Antibody design against a bacterial DUF2442 domain-containing protein

This site on a bacterial DUF2442 domain-containing protein centres on a loop of serines and aspartates, flanked by helices bearing charged and aromatic side chains. Water already solvates the polar groups well, so an antibody that covers them has to replace the hydrogen bonds it takes away.

Target sequence: MRASAWRGGSTNVPTYGIRVGRPNRDEFFSSDWDTIEVEIDGKFHLFALTGGFWRKCPEFRDRGDPILREWLHRNHTLDWQKGSPPKVELVPLGGNRFRLMA

Starting antibody Fv: VH: EVQLVQSGAEVKKPGSSVKVSCKASGGTFRNYKISWVRQAPGQGLEWMGGINPLDELLNYAQKFQGRVTITADESTSTAYMELSSLRSEDTAVYYCARRKIQLVPGEKLVESWGQGTLVTVSS VL: NFMLTQPHSVSESPGKTVTISCTRSSGSIRFTAVYWYQQRPGSAPTTVIYRNDQLPSGVPDRFSGSIDSSSNSASLTISGLKTEDEADYYCQSEAPGNSNKVFGGGTKLTVL

Structure prediction before any mutation:
């Protein structure tokens, strides 16, 4: 599925994530899942599906370790014009597992 | 093991309300999603709604929207389901079930069901 | 808005294998979470399969679950049937994009 980079929080310490959008959430995600596993550079990482994911614009994001931030830095950019985020591919692998591709 | 103990059987008149309680023993209350399921005599299972206390999501089956209220009291580890405007068709056994929120990869399902509460709606 | 259709009843002999189907009427079953519940008379339901094919602790591995996207269905398979497996079985899935849950009509399993 086509997804985009997401950036939130303060401009001094922004949080990075991936926005999947409502059509993709409705097609590829189950509300039974508390988390998803995302393969990033050959390794699976855990991301929570929060209330905001289900009630608002669906995104998953870094929490402790800056996994998505470092991946976006390597493959795209951390700084983009509002309304022009990097586009990424999120590939369903079955169940709650996905692969993140540039 | 966690046990869910539900309130006792009730006999209600049409048009009244019923409030069923579901008390959990053990486990941290906030770590569990709670669902309510009913079963009319000789019939199948029917999902009524649920609450996820971690993200405060409250969901009701469309059939019960406007008649069902699901609440929880963390201080007493008790969930409640209230069904209003009762009809004879609401005669059923009402179950609560709770399922641990799975935040760790590879976690096995942790689920418990209450014993059920018979609600009889008759004149 | 969808339904889950199960056979009303199935029967098989001890030691044999049975498969109970659960067909979804609309929307894809592929990315949903399918649960299977066992209910013995006078008892609350218990989960025997979660998230399509996963076994809870204490459920024997002769129980298995699967999804078939081409027929838009789920299946519960019980091998090495025992008389204690005699029960009602329900599938459950969810509506797309929300948490509205639907049970199948139930299947009575008789072990003869």
């Amino acid at each position: 599925m086509r997804a985009s980079a997401w950036r939130g929080g303060s401009t001094n310490v922004p949080t990075y994530g991936i926005r999947v959008g409502r059509p993709n959430r409705d097609e590829f995600f189950s509300s039974d899942w508390d988390t998803i596993e995302v393969e990033i550079d050959g390794k699976f990482h855990l991301f929570a599906l929060t209330g905001g994911f289900w009630r608002k614009c669906p995104e998953f994001r870094d929490r402790g370790d800056p996994i998505l931030r470092e991946w976006l830095h390597r493959n795209h950019t951390l700084d983009w014009q509002k309304g022009s985020p990097p586009k990424v591919e999120l590939v369903p692998l079955g169940g709650n597992r996905f692969r993140l591709m540039a | 093991e966690v046990q869910l103990v539900q309130s006792g059987a009730e006999v209600k008149k049409p048009g009244s309300s019923v409030k069923v309680s579901c008390k959990a023993s053990g486990g941290t209350f906030r770590n569990y999603k709670i669902s309510w399921v009913r079963q009319a005599p000789g019939q199948g299972l029917e999902w009524m709604g649920g609450i996820n206390p971690l993200d405060e999501l409250l969901n009701y089956a469309q059939k019960f929207q406007g008649r069902v209220t699901i609440t929880a009291d963390e201080s007493t580890s008790t969930a409640y389901m209230e069904l209003s405007s009762l009809r004879s068709e609401d005669t059923a056994v009402y179950y609560c079930a709770r399922r641990k929120i799975q935040l760790v990869p590879g976690e096995k399902l942790v689920e418990s069901w209450g014993q059920g509460t018979l609600v009889t709606v008759s004149s | 808005n969808f339904m889950l259709t199960q056979p009303h009843s199935v029967s098989e002999s001890p030691g044999k294998t049975v498969t109970i189907s659960c067909t979804r009427s609309s929307g894809s079953i592929r990315f949903t979470a399918v649960y299977w519940y066992q209910q013995r008379p006078g008892s609350a339901p218990t989960t025997v399969i979660y998230r399509n094919d996963q076994l809870p602790s204490g459920v024997p591995d002769r129980f298995s679950g699967s999804i078939d996207s081409s027929s838009n269905s789920a299946s519960l398979t019980i091998s090495g049937l025992k008389t204690e497996d005699e029960a009602d079985y329900y599938c459950q899935s969810e509506a797309p994009g929300n948490s509205n849950k639907v049970f199948g009509g139930g299947t009575k399993l008789t072990v003869l």

Every structure here was predicted, and each effect on binding was judged from the computed interface, not measured. Residues are numbered sequentially along each chain. Each variant was built on and compared with the best design at that point, called the parent.

In the starting model, heavy-chain R99 and light-chain A33, Y35 and R51 surrounded target D32, while heavy-chain K33, I101 and Q102 met target D34. CDR-L3 lay along target S30 and S31, CDR-H2 against target G51 and R55, and light-chain F31 against target F28 and P92.

The first variant carried light-chain P96L, at a CDR-L3 proline that grazed target D26. Predicted affinity was essentially unchanged, and the parent was kept. Leucine grazed the same residue, suggesting that neither side chain contributed much in this setting.

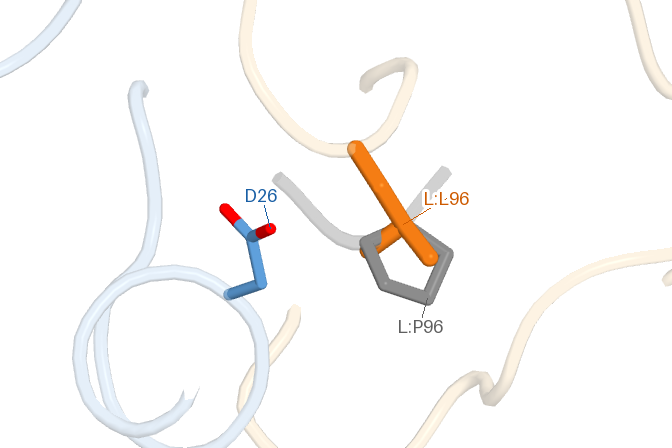
Light-chain P96L beside target D26, with the old side chain in gray, the new one in orange and the target in blue. Here and below, any dashes link polar atoms that lie close in one sampled model; a bond that most other predictions lack is treated as absent in the text.

Heavy-chain I101M was combined with light-chain E94M. The CDR-H3 isoleucine had rested against target D34, and the CDR-L3 glutamate had hydrogen-bonded to target S30. The result was a large predicted loss. The variant could not be placed reliably on the target, so its contacts were unknown. Methionine is a poor substitute for a hydrogen-bonding carboxylate, but either mutation could have been responsible.

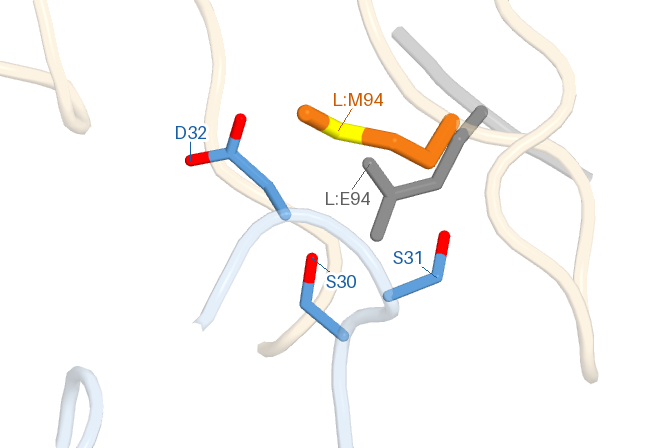
Light-chain E94M, overlaid on the parent's pose, with target S30, S31 and D32.

Heavy-chain R99Q replaced a CDR-H3 arginine that formed a salt bridge with target D32. Predicted affinity stayed about level, and the mutation was not adopted. Glutamine only brushed D32. Heavy-chain P105 gained contact with target E37 and light-chain R51 with target W33, while light-chain F31 left target P92. The other partners of D32 may have made this bridge dispensable.

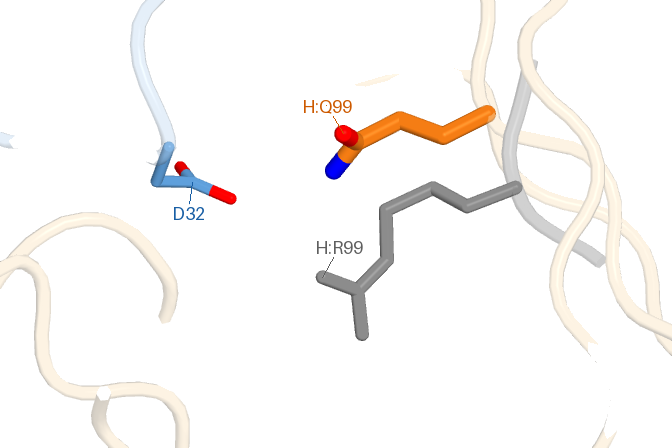
Heavy-chain R99Q with target D32.

Heavy-chain V110N was paired with light-chain E94D. The CDR-H3 valine had no persistent target contact, and the glutamate hydrogen-bonded to target S30. Predicted affinity was higher, and this variant became the parent. Heavy-chain N110 stayed out of the interface, whereas light-chain D94 bonded to target S30 and to both the side chain and backbone of target S31. The shorter carboxylate plausibly fitted the serine pair better, although neither mutation was tested alone.

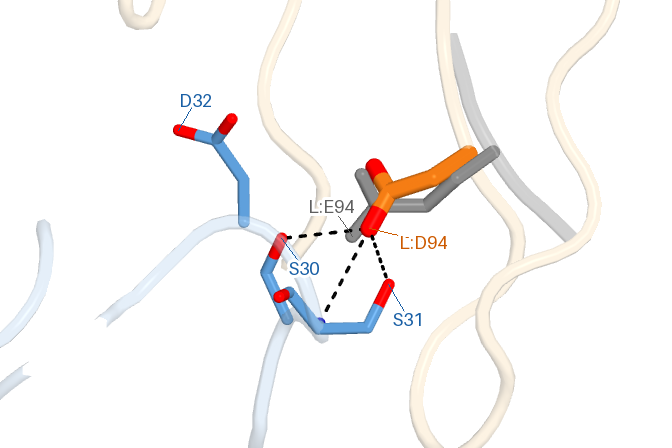
Light-chain E94D with target S30, S31 and D32.

In CDR-H2, heavy-chain D55L changed a residue whose backbone hydrogen-bonded to target R55. It gave a predicted gain and was carried forward. Leucine kept that bond and settled against target T50 and G51, and the backbone of heavy-chain E56 also bonded to target R55. The threonine methyl group and the flat surface at glycine probably suited a nonpolar neighbour better than a carboxylate, which is costly to desolvate.

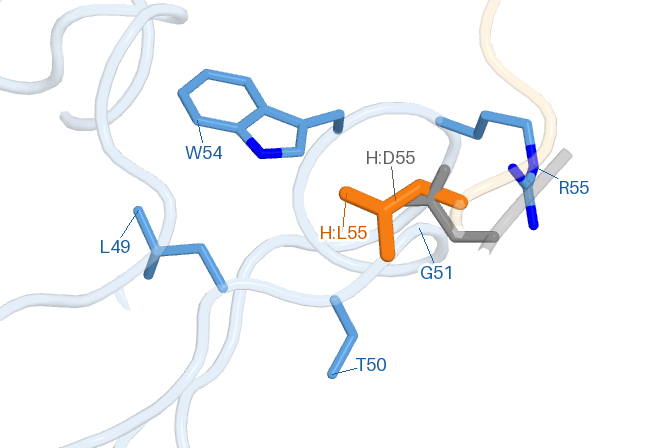
Heavy-chain D55L with target L49, T50, G51, W54 and R55.

Light-chain P96L was tried again in this parent, where the proline now lay against target E27. Predicted affinity was lower. Leucine contacted target S30 instead, light-chain D94 also pressed against that serine, and light-chain K101 lost a salt bridge to target D32. A mutation tolerated earlier had apparently become disruptive once CDR-L3 was more closely engaged.

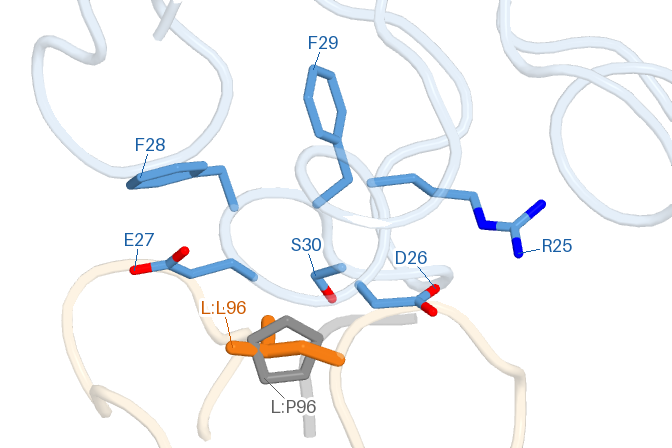
Light-chain P96L with target R25 through S30.

Light-chain F31R and N98F came together. The CDR-L1 phenylalanine had touched target F28 and P92, and the CDR-L3 asparagine had bonded through its backbone to target S31. A large predicted loss followed. The arginine lay against target E27 and F28, the new phenylalanine met target W54, and light-chain R51 lost its bonds to target D32 and D34. Those indirect losses suggested a shifted pose, which this variant could not pin on either mutation.

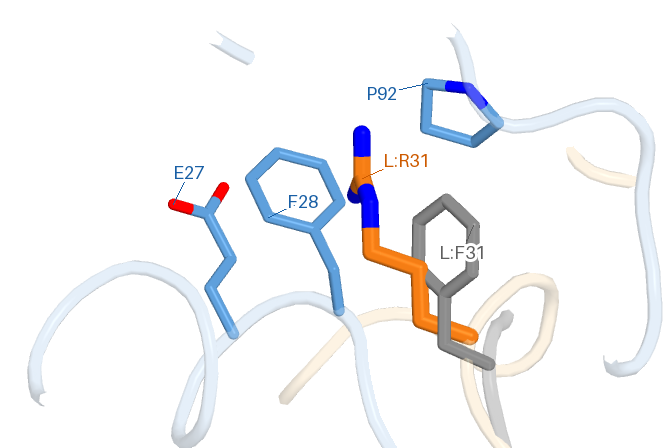
Light-chain F31R with target E27, F28 and P92.

Light-chain P96A put a methyl group in place of the ring that rested on target E27. This brought a predicted loss. Alanine contacted target D26 instead, perhaps because the loop sat differently without proline's restricted backbone.

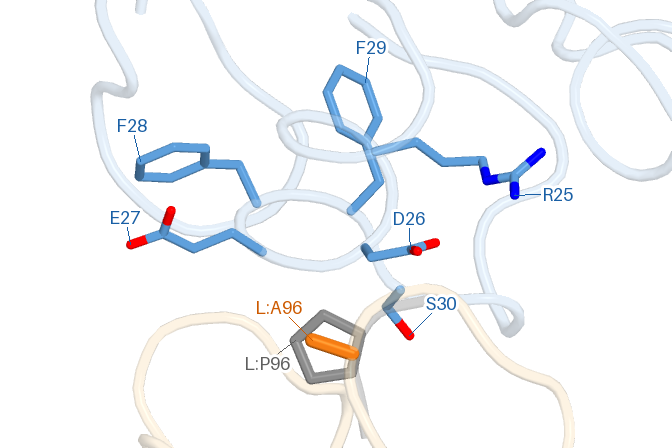
Light-chain P96A with target R25 through S30.

Another variant joined light-chain R30G to light-chain P96L. The CDR-L1 arginine had no lasting contact, while the proline met target E27. Predicted affinity was much lower. Glycine skimmed target G94 and G95, and leucine spread across target E27, F29 and S30. These contacts did not explain why the pair fared worse than P96L alone, though glycine may have loosened CDR-L1.

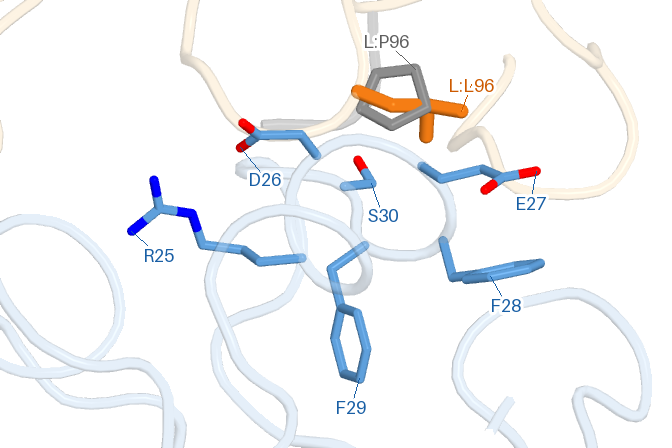
Light-chain P96L in the double variant, with target R25 through S30.

Light-chain N98F was then made alone, at the residue whose backbone bonded to target S31. Predicted affinity fell. The ring lay against target S31 and W54, but the hydrogen bond was gone, so accommodating it probably displaced the backbone. The drop was smaller than with light-chain F31R present, implying that F31R had added harm.

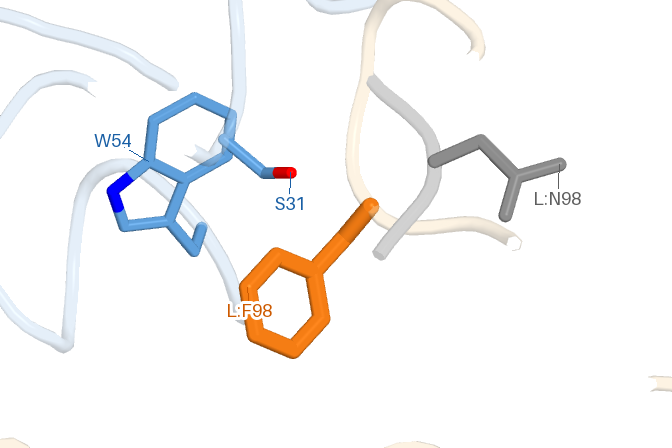
Light-chain N98F with target S31 and W54.

Light-chain D94T altered the aspartate that bonded to target S30 and S31. The outcome was a predicted loss. Threonine held only S30, and light-chain K101 lost its bridge to target D32, although light-chain R30 gained a bond to the backbone of target P92. A single hydroxyl seemed unable to serve both serines as the short carboxylate had.

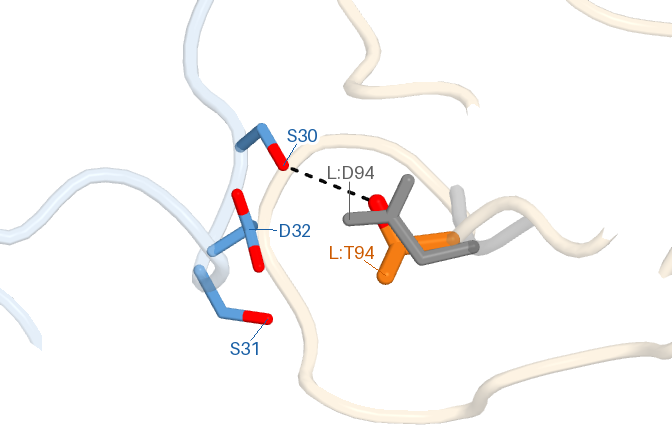
Light-chain D94T with target S30, S31 and D32.

Light-chain F31L exchanged the ring against target F28 and P92 for an aliphatic side chain. Predicted affinity dropped sharply. Leucine touched the same residues, but the heavy chain's contacts changed: its L55, L57 and Q102 lost interactions with target G51, R55 and D34, respectively. Heavy-chain K33 gained contacts with target D32 and D34, and heavy-chain N52 with D34. The aromatic ring may therefore have helped set the angle of the whole Fv.

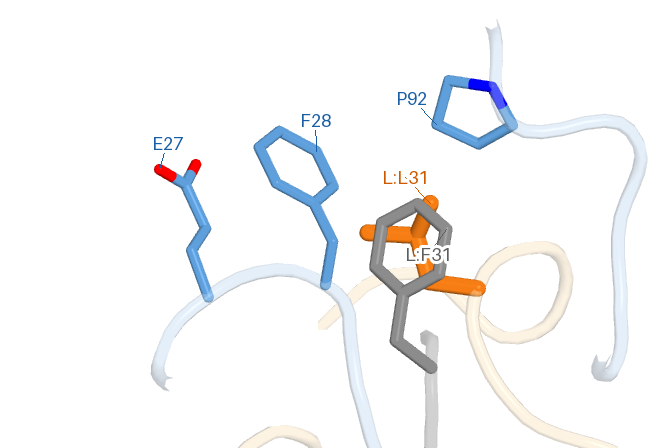
Light-chain F31L with target E27, F28 and P92.

With light-chain P96N, an amide replaced the proline against target E27. Predicted affinity was lower than the parent's. Asparagine made only glancing contact with target D26 and E27, and the backbone hydrogen bond between light-chain G97 and target F29 disappeared. This fitted the idea that proline shaped the loop in this parent.

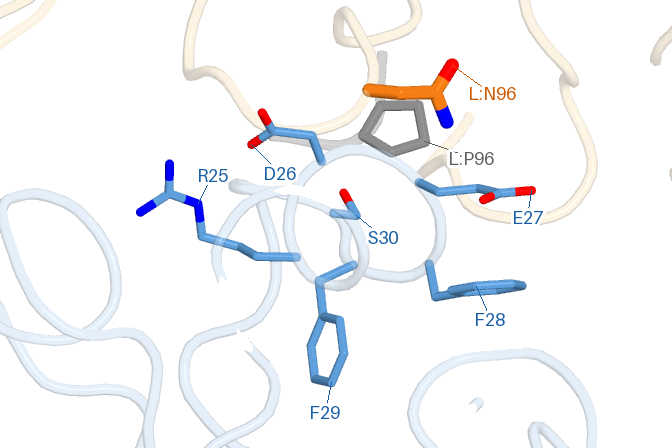
Light-chain P96N with target R25 through S30.

Light-chain R30G was next combined with light-chain N98F, changing an arginine with no regular partner and an asparagine whose backbone bonded to target S31. The pair produced a predicted loss. Glycine brushed target G94 and G95, and phenylalanine found no stable contact. The outcome resembled N98F alone, so the missing S31 bond may have sufficed, leaving the effect of R30G uncertain.

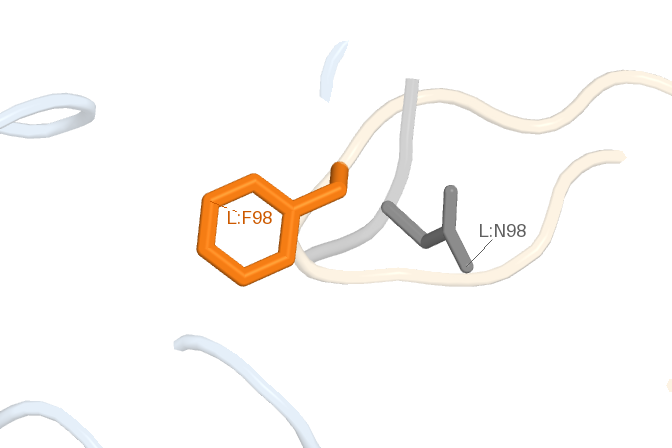
Light-chain N98F, with no target residue near enough to be drawn.

Light-chain R51N replaced the CDR-L2 arginine that formed salt bridges with target D32 and D34 and bonded to the D32 backbone. Predicted affinity declined. Asparagine made no sustained contact, presumably being too short as well as uncharged.

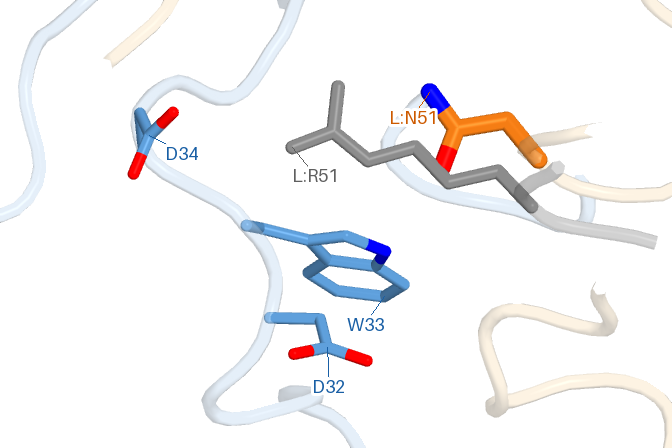
Light-chain R51N with target D32, W33 and D34.

Heavy-chain L57D placed a carboxylate where a CDR-H2 leucine lay against target W54 and R55. It led to a predicted loss. Aspartate scarcely reached R55 and formed no salt bridge, and heavy-chain E56 lost its backbone bond to that residue. Despite its positive charge, this patch seemed to offer mainly the tryptophan ring and arginine's hydrocarbon stem.

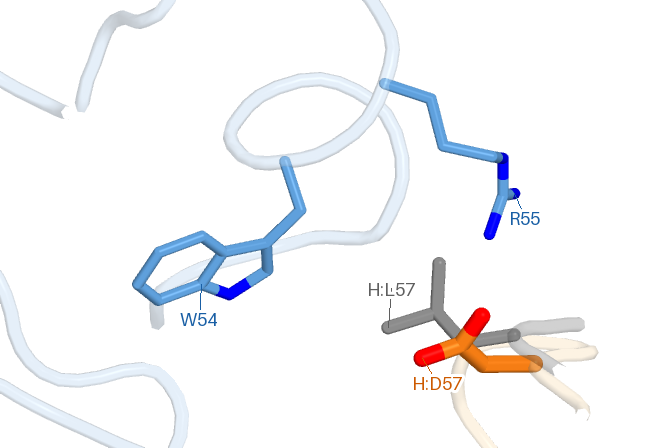
Heavy-chain L57D with target W54 and R55.

Light-chain R51K substituted another cation for the arginine spanning target D32 and D34. Predicted affinity was lower. Lysine only grazed D32, and heavy-chain L55 lost contact with target G51. Together with R51N, this suggested that charge alone was insufficient, and that arginine's reach and broad guanidinium group mattered.

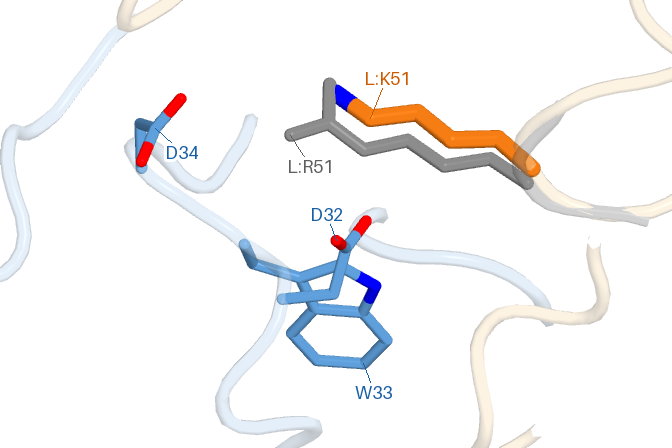
Light-chain R51K with target D32, W33 and D34.

The best design carried heavy-chain D55L and V110N and light-chain E94D. Its predicted affinity was much higher than that of the starting antibody, and its interface was modelled with moderate confidence.

Final antibody Fv: VH: EVQLVQSGAEVKKPGSSVKVSCKASGGTFRNYKISWVRQAPGQGLEWMGGINPLLELLNYAQKFQGRVTITADESTSTAYMELSSLRSEDTAVYYCARRKIQLVPGEKLNESWGQGTLVTVSS VL: NFMLTQPHSVSESPGKTVTISCTRSSGSIRFTAVYWYQQRPGSAPTTVIYRNDQLPSGVPDRFSGSIDSSSNSASLTISGLKTEDEADYYCQSDAPGNSNKVFGGGTKLTVL

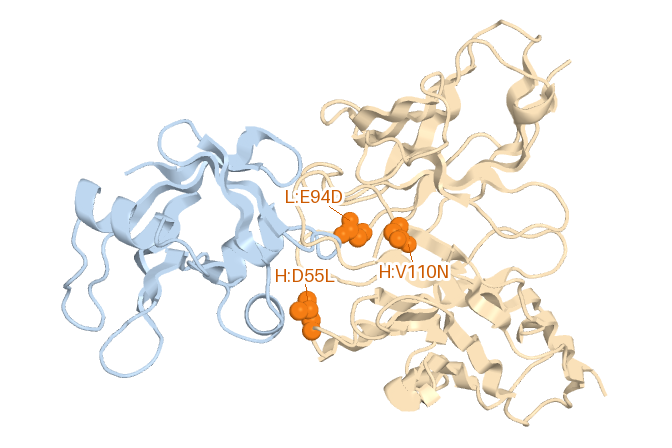
The final complex, with the target in pale blue, the antibody in pale orange and the side chains that differ from the start as orange spheres.

Overall, the predictions favored a closely fitted polar centre with nonpolar contacts on either side. At the centre, they preferred arginine at light-chain 51 for target D32 and D34, supported by heavy-chain K33 and light-chain Y35 and K101. The heavy-chain R99 salt bridge appeared dispensable, at least in the starting design. Target S30 and S31 were best served by a short carboxylate at light-chain 94 and the backbone of light-chain N98, with proline preferred at light-chain 96 once it rested on target E27. On the flanks, the models favored an aromatic ring at light-chain 31 against target F28 and P92, and leucines at heavy-chain 55 and 57 against target T50, G51, W54 and R55. They argued against acids at those two heavy-chain positions, against trading the light-chain 98 hydrogen bond for bulk, and against assuming that conservative mutations such as light-chain R51K or F31L would be harmless.